Biochemist: The target is the uncharacterized protein y4jC from Sinorhizobium fredii: MIGPSRGLRIMVATQPVDFRRGMNGLVALVGSALLADPYCGDIFVFRAKRCDRLRCIYWDGSGMILSTKWLESGKFIFPPVKDGALHMSPEEFSLLVAGLDWTRVKRKPVKRPTKVA

The starting nanobody, numbered sequentially, is: QVQLVESGGGLVQPGGSLRLSCAASGFTFTSGDFFVMGWFRQAPGQGLEAVAAISLSDGSTYYADSVKGRFTISRDNSKNTLYLQMNSLRAEDTAVYYCAALRFRPGLFLQGFSYWGQGTLVTVSS

This is the structural model for those sequences.
């Protein structure tokens, strides 16, 4: 993972998922619900009905990894429930996983380099 | 060992400006070791609020609605320093401002922002 990569891609399933599903169930949901390749190396994020629980799965080149986080206090501020899935920037995701309110911070579009005299 | 040291806080009148600095040591902005840096603030009796963030990989910037158009996050790679230019300051901007850094790696990305400065106080008052 060294070199000029395009950065990390994160997909969030906005509908709650029953976390009694194991890793195989979440991998299947990446294909069926997110219409994505679970082995592509992107991070796929699932939420529970409880707003203090979050799970991620991703392929690291040698295996599928399931990571789980819950907050001892507070709640994750998930994106609004919409038509399934949404891409999230690493910066937005970092605030989300910290339990902070990212919905009050707006992404500034990256402009092309502007030092053309 | 990673250290972040904020400076530039102080007392300013409404409508005034301040520039905060965050000097980083123990890593360089160009090494690829850290992915995101940001400014956070905590007003008295309030929770921690994200103010602005910048991706160290591509320079993308992010702002809270409450500061958009008034604050600018930037960095100087040669000085290994993060900045927050705060213009048109208001009383509600009064807070302790913190610089933070996130090392975003597979397997560790759920840890959140792991490195924090000690904070610098900004007071906006007539």
């Amino acid at each position: 993972m060294i070199g000029p990569s395009r950065g990390l891609r994160i997909m969030v399933a906005t509908q709650p998922v029953d976390f009694r599903r194991g890793m195989n169930g979440l991998v299947a949901l990446v294909g069926s619900a997110l219409l994505a390749d679970p082995y592509c190396g992107d991070i796929f994020v699932f939420r529970a009905k409880r707003c203090d629980r979050l799970r991620c799965i991703y392929w690291d080149g040698s295996g599928m990894i399931l990571s789980t986080k819950w907050l001892e206090s507070g709640k994750f501020i998930f994106p609004p429930v919409k038509d399934g899935a949404l891409h999230m920037s690493p910066e937005e995701f970092s605030l989300l996983v910290a339990g902070l309110d990212w919905t009050r911070v707006k992404r500034k579009p990256v402009k092309r380099p502007t030092k053309v005299a | 060992q990673v250290q972040l040291v904020e400076s530039g806080g102080g007392l300013v009148q409404p409508g005034g400006s301040l520039r905060l600095s965050c000097a980083a040591s123990g890593f360089t902005f160009t090494s690829g070791d850290f992915f995101v840096m940001g400014w956070f603030r905590q007003a008295p009796g309030q929770g921690l609020e994200a103010v602005a963030a910048i991706s160290l990989s591509d320079g993308s910037t992010y702002y809270a609605d409450s500061v958009k158009g008034r604050f600018t996050i930037s960095r100087d790679n040669s000085k290994n320093t993060l900045y927050l230019q705060m213009n048109s300051l208001r009383a509600e901007d009064t807070a302790v401002y913190y610089c933070a850094a996130l090392r975003f790696r597979p397997g560790l990305f759920l840890q959140g922002f792991s490195y924090w400065g000690q904070g610098t106080l900004v007071t906006v008052s007539s």

Structural biologist: All structures and binding outcomes here are computed predictions, and none has been measured.

Biochemist: Would p.Leu110Met, in the binder's CDR3, be expected to raise or lower binding?

Structural biologist: Lower it, most likely. Leu110 rests against target Cys56, Ser67, Lys69, Phe93 and Val97, and its backbone hydrogen-bonds to Lys69. The mutant cannot be placed reliably, so I can only infer that branched leucine fits better than longer, more flexible methionine. The starting design remains the current lead.

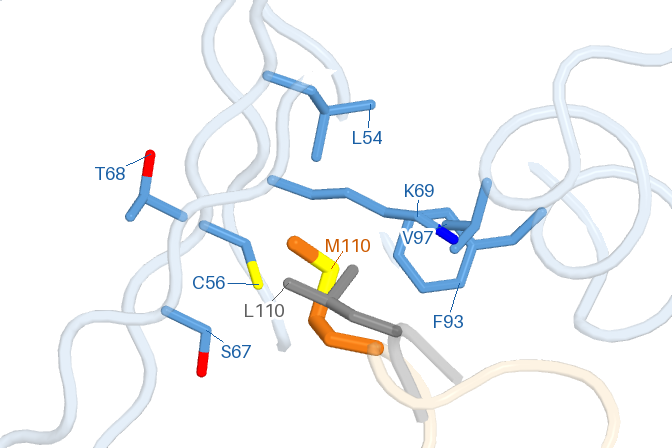
The p.Leu110Met site, with the old side chain gray, the new one orange and target residues, including Cys56, Lys69 and Phe93, blue. Dashes in these pictures mark polar contacts in a single prediction; only those that persist from model to model count as bonds in the text.

Biochemist: Does p.Gly112Ser with p.Phe113Lys, both in CDR3, improve recognition?

Structural biologist: No, predicted recognition worsens, and neither is kept. Gly112 grazes target Val97 and Phe113 leans on target Ser94, whereas the mutant has no dependable binding geometry. Polar groups may suit this partly greasy helix poorly, but the two effects cannot be separated.

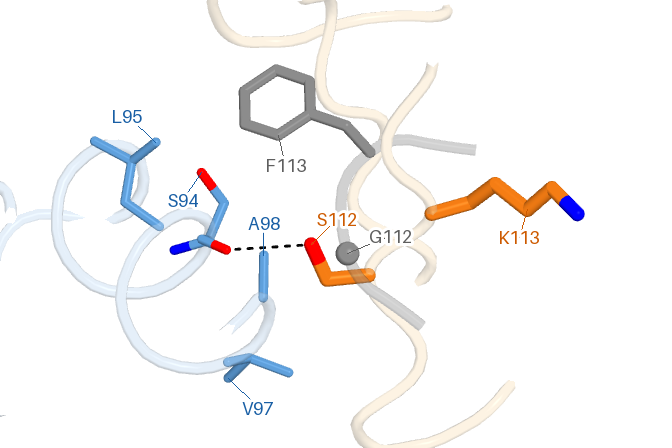
Substitutions p.Gly112Ser and p.Phe113Lys beside target Ser94, Leu95, Val97 and Ala98.

Biochemist: Would p.Arg103Gly with p.Phe113Leu, again in CDR3, make a stronger or weaker candidate?

Structural biologist: Far stronger, by prediction, and it becomes the current lead. Arg103 has no stable contact, while Gly103 brushes target Ser94 and Val97. Leu113 gives up phenylalanine's contact with Ser94. The binder shifts, bringing its Val36 and Leu102 onto target Leu95 and its Phe109 off target Ile43 and Phe93. Shedding bulk may allow better seating, though this pair alone cannot tell us which substitution matters.

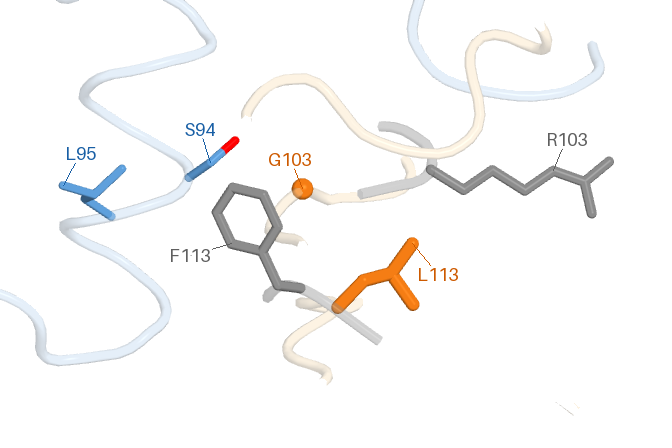
Substitutions p.Arg103Gly and p.Phe113Leu near target Ser94 and Leu95.

Biochemist: Which binds more tightly, the current lead or a mutant with p.Gly103Arg and p.Leu110Gly?

Structural biologist: The current lead, by a wide predicted margin. Its Gly103 lies close to the target helix, and its Leu110 contacts target Ile43, Cys56 and Tyr58. The mutant finds no convincing placement, which could reflect added bulk, lost hydrophobic packing or both.

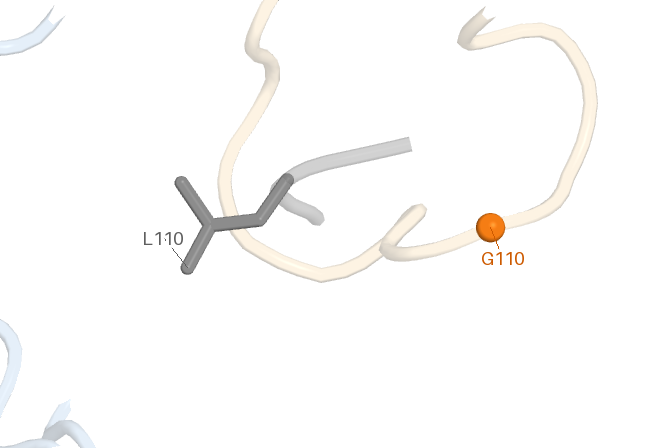
The p.Leu110Gly site, with the old binder overlaid on the new pose and no target residue near enough to draw.

Biochemist: Briefly, what is the expected effect of p.Gly103Arg alone?

Structural biologist: It is expected to diminish binding greatly, so glycine stays. The light contacts with target Ser94 and Val97 give way to an uncertain pose even with binder Leu113 present. That singles out Gly103 as important to the earlier gain, probably because this seating leaves no room for arginine.

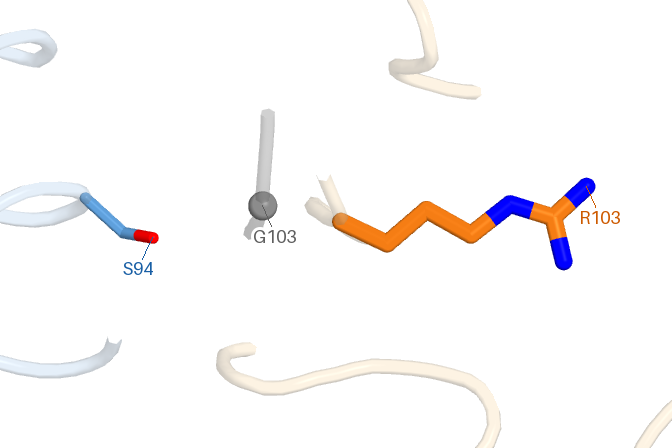
Substitution p.Gly103Arg beside target Ser94.

Biochemist: Should p.Leu108Pro, in CDR3, raise or lower binding?

Structural biologist: Raise it slightly, the prediction says, so it is carried forward. Leu108 makes no consistent contact, while proline skims target Ile65 and Ser67. Binder Gly107 gains a backbone hydrogen bond to target Tyr58 and binder Leu110 reaches target Phe93, although binder Phe109 loses contacts. Proline restricts the backbone and may favor a useful loop shape.

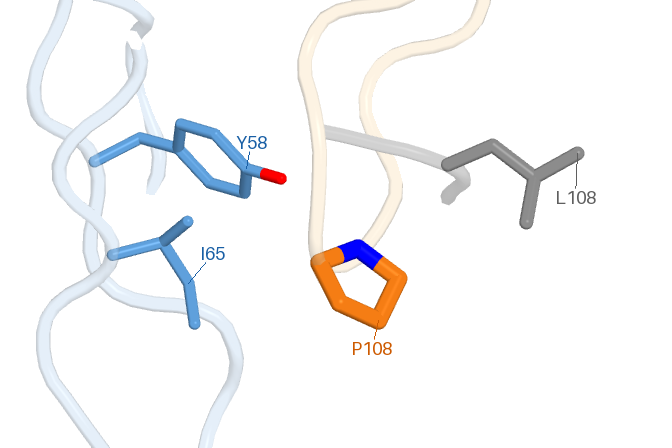
Substitution p.Leu108Pro near target Tyr58 and Ile65, with the old binder overlaid on the new pose.

Biochemist: Does p.Arg105Ser, in the same loop, improve recognition?

Structural biologist: No, predicted recognition is about the same, and arginine stays. Arg105 has no regular partner, and serine only grazes target Met1. Backbone hydrogen bonds are traded, with binder Pro106 gaining one to target Ser67 and binder Gly107 losing its bond to target Tyr58, perhaps cancelling out.

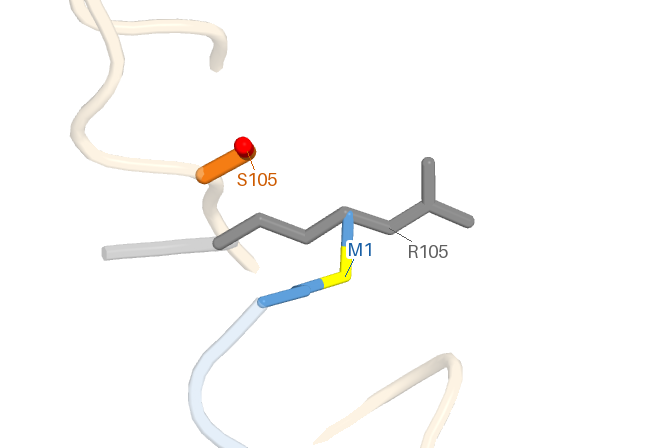
Substitution p.Arg105Ser beside target Met1.

Biochemist: Would the CDR3 mutant p.Gly107Tyr be a stronger or weaker candidate?

Structural biologist: Slightly stronger, as modelled, making it the current lead. Glycine offers only a backbone hydrogen bond to target Tyr58, whereas tyrosine lies against target Ile2, Tyr58, Asp60 and Ile65. The backbone of binder Leu110 now bonds to Tyr58 instead. The ring plausibly helps by covering surface that glycine cannot reach.

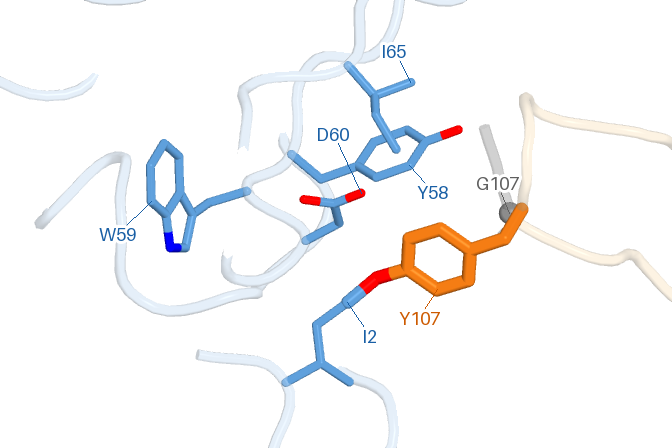
Substitution p.Gly107Tyr among target Ile2, Tyr58, Asp60 and Ile65.

Biochemist: Compare the current lead with a CDR3 mutant carrying p.Pro106Gly and p.Phe109Asp. Which binds more tightly?

Structural biologist: The current lead is predicted to. Gly106 keeps proline's backbone hydrogen bond to target Tyr58 and adds one to Ser67, but loses the packing against Tyr58. Phe109 brushes target Tyr58, Ile65 and Ser67, and aspartate only the last. Binder Tyr107 also loses contacts. Either a looser loop or a charge near hydrophobic surface could be responsible.

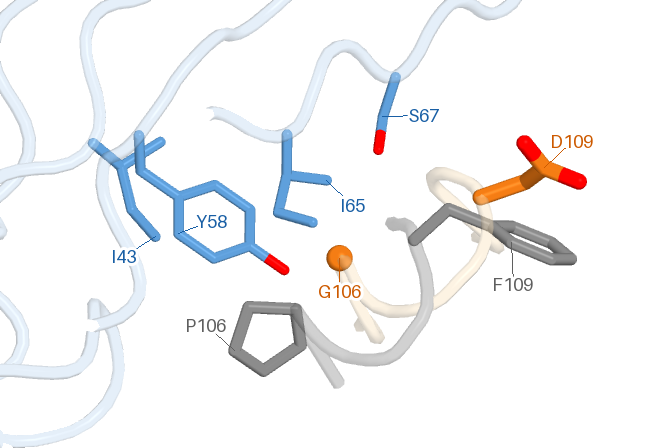
Substitutions p.Pro106Gly and p.Phe109Asp near target Ile43, Tyr58, Ile65 and Ser67.

Biochemist: In short, what should p.Leu110Gly do by itself?

Structural biologist: It is expected to diminish binding, so leucine is retained. The backbone hydrogen bonds to target Tyr58 and Ser67 survive, but the contact with target Phe93 disappears, and binder Phe104 leaves target Pro90 and Ser94. Taken with the methionine result, this suggests that leucine's size and shape both matter.

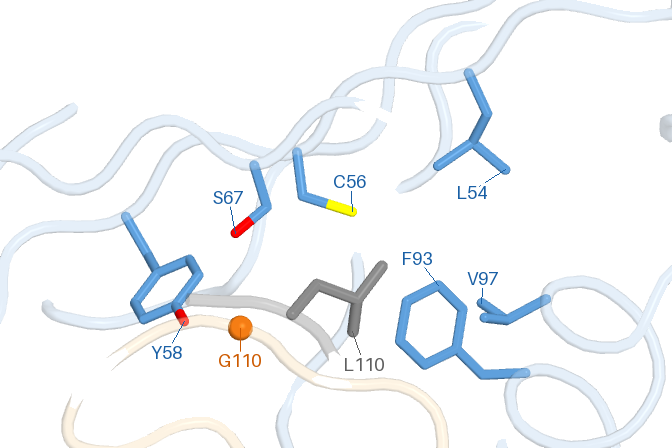
Substitution p.Leu110Gly among target Cys56, Tyr58, Ser67 and Phe93.

Biochemist: Would you expect p.Phe104Trp, in CDR3, to raise or lower binding?

Structural biologist: A slight rise is predicted, and it joins the current lead. Both rings contact target Pro90, Phe93 and Ser94, but tryptophan exchanges target Leu8 for Ile10 and Ile43, while binder Pro106 takes over Leu8. Tryptophan also hydrogen-bonds to the Pro90 backbone. Its larger ring and NH donor seem suited to a hydrophobic pocket with an available carbonyl.

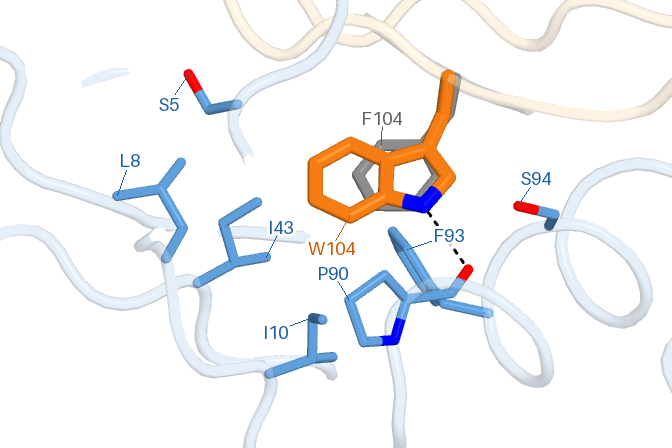
Substitution p.Phe104Trp among target Ile10, Ile43, Pro90, Phe93 and Ser94.

Biochemist: Does the reversal p.Tyr107Gly improve recognition now?

Structural biologist: No, computed recognition worsens sharply, so tyrosine stays. Its packing against target Tyr58, Asp60 and Ile65 is replaced by a backbone hydrogen bond to Ser67. Binder Pro106 also loses target Leu8 and its bond to Tyr58. The loss exceeds tyrosine's original benefit, so the loop may depend more on that ring once it carries Trp104.

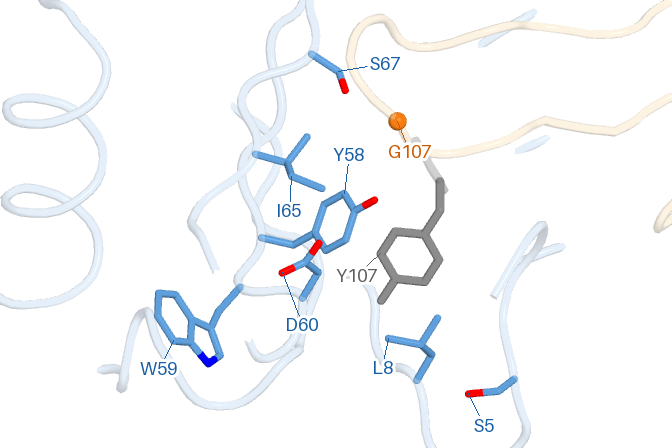
Substitution p.Tyr107Gly near target Tyr58, Asp60, Ile65 and Ser67.

Biochemist: Is p.Gly32Leu, in CDR1, a stronger or weaker candidate?

Structural biologist: Neither; it is predicted to be equivalent and is not adopted. Glycine has no lasting contact, and leucine merely skims target Gly3, Pro4 and Arg6. This terminal loop probably offers little shelter for a hydrophobic side chain.

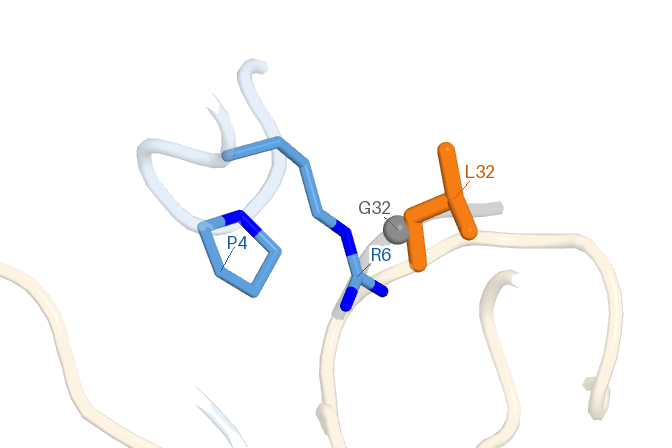
Substitution p.Gly32Leu beside target Pro4 and Arg6.

Biochemist: Which binds more tightly, the CDR2 mutant p.Tyr62Trp or the current lead?

Structural biologist: They look equivalent in the predictions, so tyrosine remains. Both rings lie along target Val105, Lys106 and Arg107. Tryptophan adds target Glu91, but binder Ser60 and Tyr63 lose packing against target Arg107 and Lys108, respectively. The extra bulk appears only to redistribute contact.

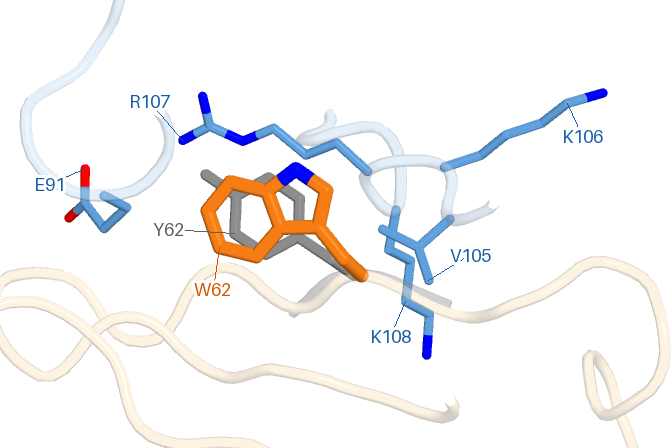
Substitution p.Tyr62Trp near target Glu91, Val105, Lys106 and Arg107.

Biochemist: What is the expected effect of p.Phe109Trp, in CDR3?

Structural biologist: Essentially none is expected, and the current lead stands. Either ring makes only glancing contact around target Tyr58, Ile65 and Ser67. The position seems to sit at the rim, with no pocket for a larger ring to fill.

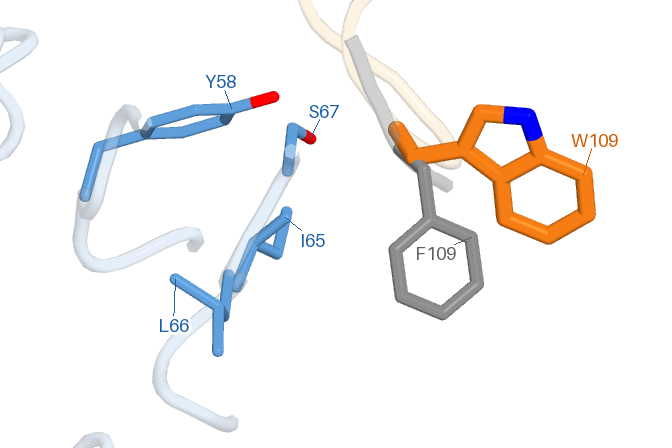
Substitution p.Phe109Trp beside target Tyr58, Ile65, Leu66 and Ser67.

Biochemist: Would p.Ser57Asn in CDR2, together with p.Arg105Ser, raise or lower binding?

Structural biologist: Lower it, by prediction, so both are dropped. Asn57 preserves serine's hydrogen bond to target Glu91 but loses its contact with target Arg6. Binder position 105 trades target Pro4 for Met1. The earlier neutral result for p.Arg105Ser casts suspicion on asparagine, but CDR3 has changed since, so that remains an inference.

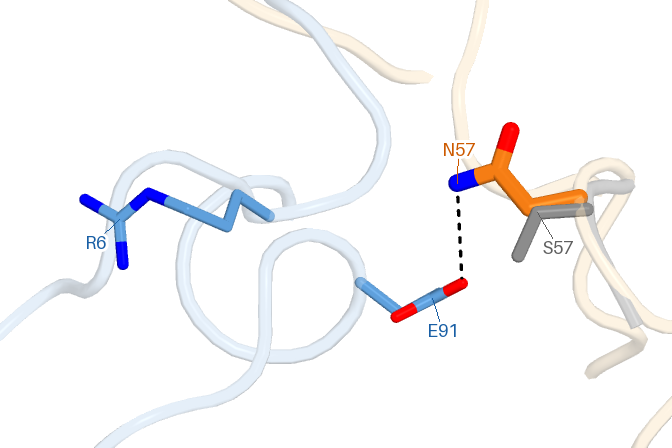
Substitution p.Ser57Asn beside target Arg6 and Glu91.

Biochemist: Does p.Pro108Tyr, in CDR3, improve recognition?

Structural biologist: No, modelled recognition is far worse, and proline stays. Proline lightly touches target Ile65, while tyrosine finds no steady partner, and binder Pro106 and Tyr107 both stop packing against target Tyr58. Since leucine also trails proline here, if only slightly, the position probably serves to shape the loop.

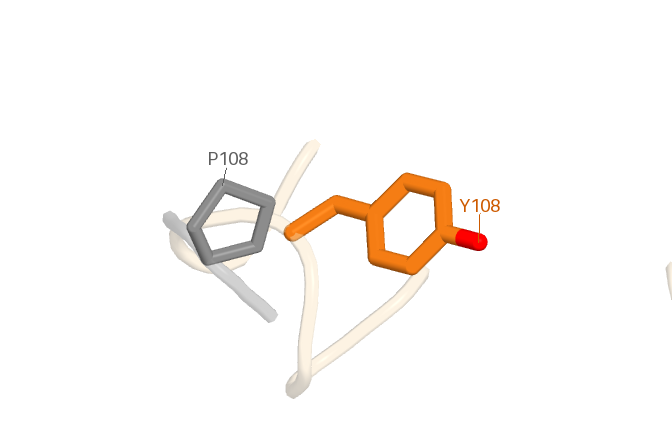
The p.Pro108Tyr site, with no target residue near enough to draw.

Biochemist: Would p.Gly112Ile, further along CDR3, be a stronger or weaker candidate?

Structural biologist: Stronger, according to the prediction, and it becomes the current lead. Glycine scarcely reaches target Val97, whereas isoleucine nestles against Val97 and Lys69, and binder Leu110 gains packing against target Ser67. A branched hydrocarbon plausibly fills space between the valine and lysine's aliphatic stem. The earlier serine is smaller and polar, though its own effect is unknown.

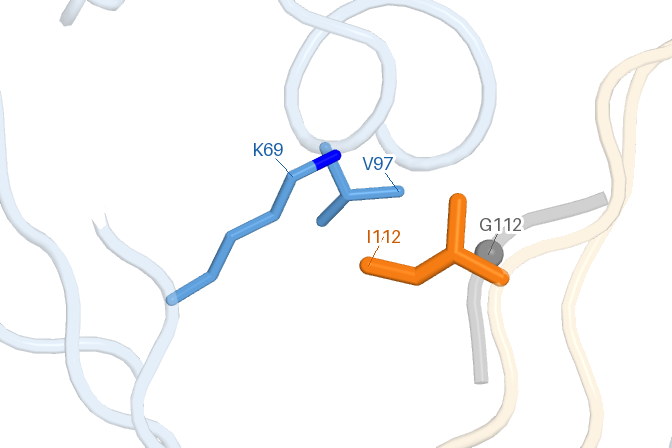
Substitution p.Gly112Ile beside target Lys69 and Val97.

Biochemist: Between the CDR2 mutant p.Thr61Asp and the current lead, which binds more tightly?

Structural biologist: Neither; predicted binding is about equal, so threonine stays. Both residues form a backbone-to-backbone hydrogen bond with target Lys108. Aspartate adds packing against that lysine but no salt bridge, suggesting that the backbone does the work here.

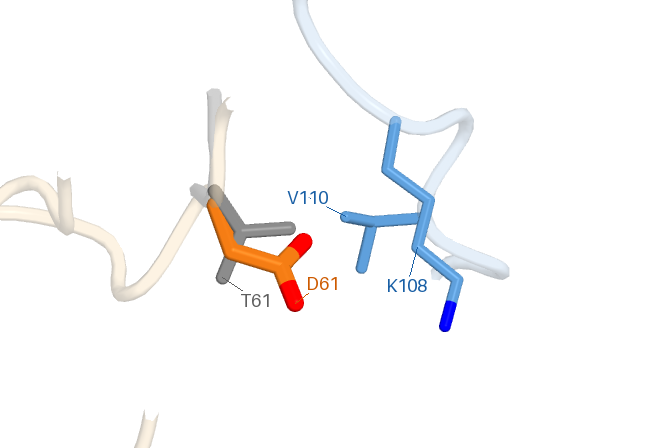
Substitution p.Thr61Asp near target Lys108 and Val110.

Biochemist: Which design comes out best overall?

Structural biologist: The one carrying p.Arg103Gly, p.Phe104Trp, p.Gly107Tyr, p.Leu108Pro, p.Gly112Ile and p.Phe113Leu. It is predicted to bind far better than the starting nanobody, with a confidently modelled interface. Its sequence is: QVQLVESGGGLVQPGGSLRLSCAASGFTFTSGDFFVMGWFRQAPGQGLEAVAAISLSDGSTYYADSVKGRFTISRDNSKNTLYLQMNSLRAEDTAVYYCAALGWRPYPFLQILSYWGQGTLVTVSS

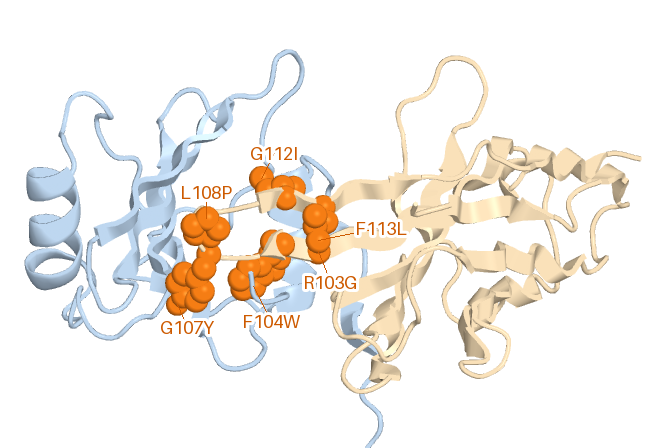
The whole final complex, with the target pale blue, the binder pale orange and side chains that differ from the start as orange spheres.

Biochemist: What does this target want from a binder?

Structural biologist: The predictions favor a CDR3 that presents well-fitted hydrophobic side chains to the target's strands and helix. That means tryptophan at 104 against target Ile10, Ile43 and Phe93, with a hydrogen bond to the Pro90 backbone, and tyrosine at 107 over target Tyr58, Asp60 and Ile65. It also means leucine at 110 against target Cys56 and Phe93, and isoleucine at 112 against target Lys69 and Val97. Binder Gly103 and Pro108 appear to supply the clearance and loop shape for these contacts, with Pro106 resting on target Leu8 and Tyr58.

Outside CDR3, the favored design pairs the backbones of its Thr61 and Tyr63 with target Lys108 and Lys106. Its Asp58 and Asp65 form salt bridges with target Arg107 and Lys106, its Ser55 hydrogen-bonds to target Glu91, and its Phe40, Leu102 and Trp116 cover target Leu100. Most of these contacts are untested by substitution.

The predictions argue against arginine at binder position 103, glycine at 107, tyrosine at 108, and methionine or glycine at 110. Charges at 109 and 113 and asparagine at 57 are suspect, though each appears only alongside another substitution. Extra bulk at 32, 62 or 109 brings no expected gain, so larger side chains seem worthwhile only where the target has space for them to fill.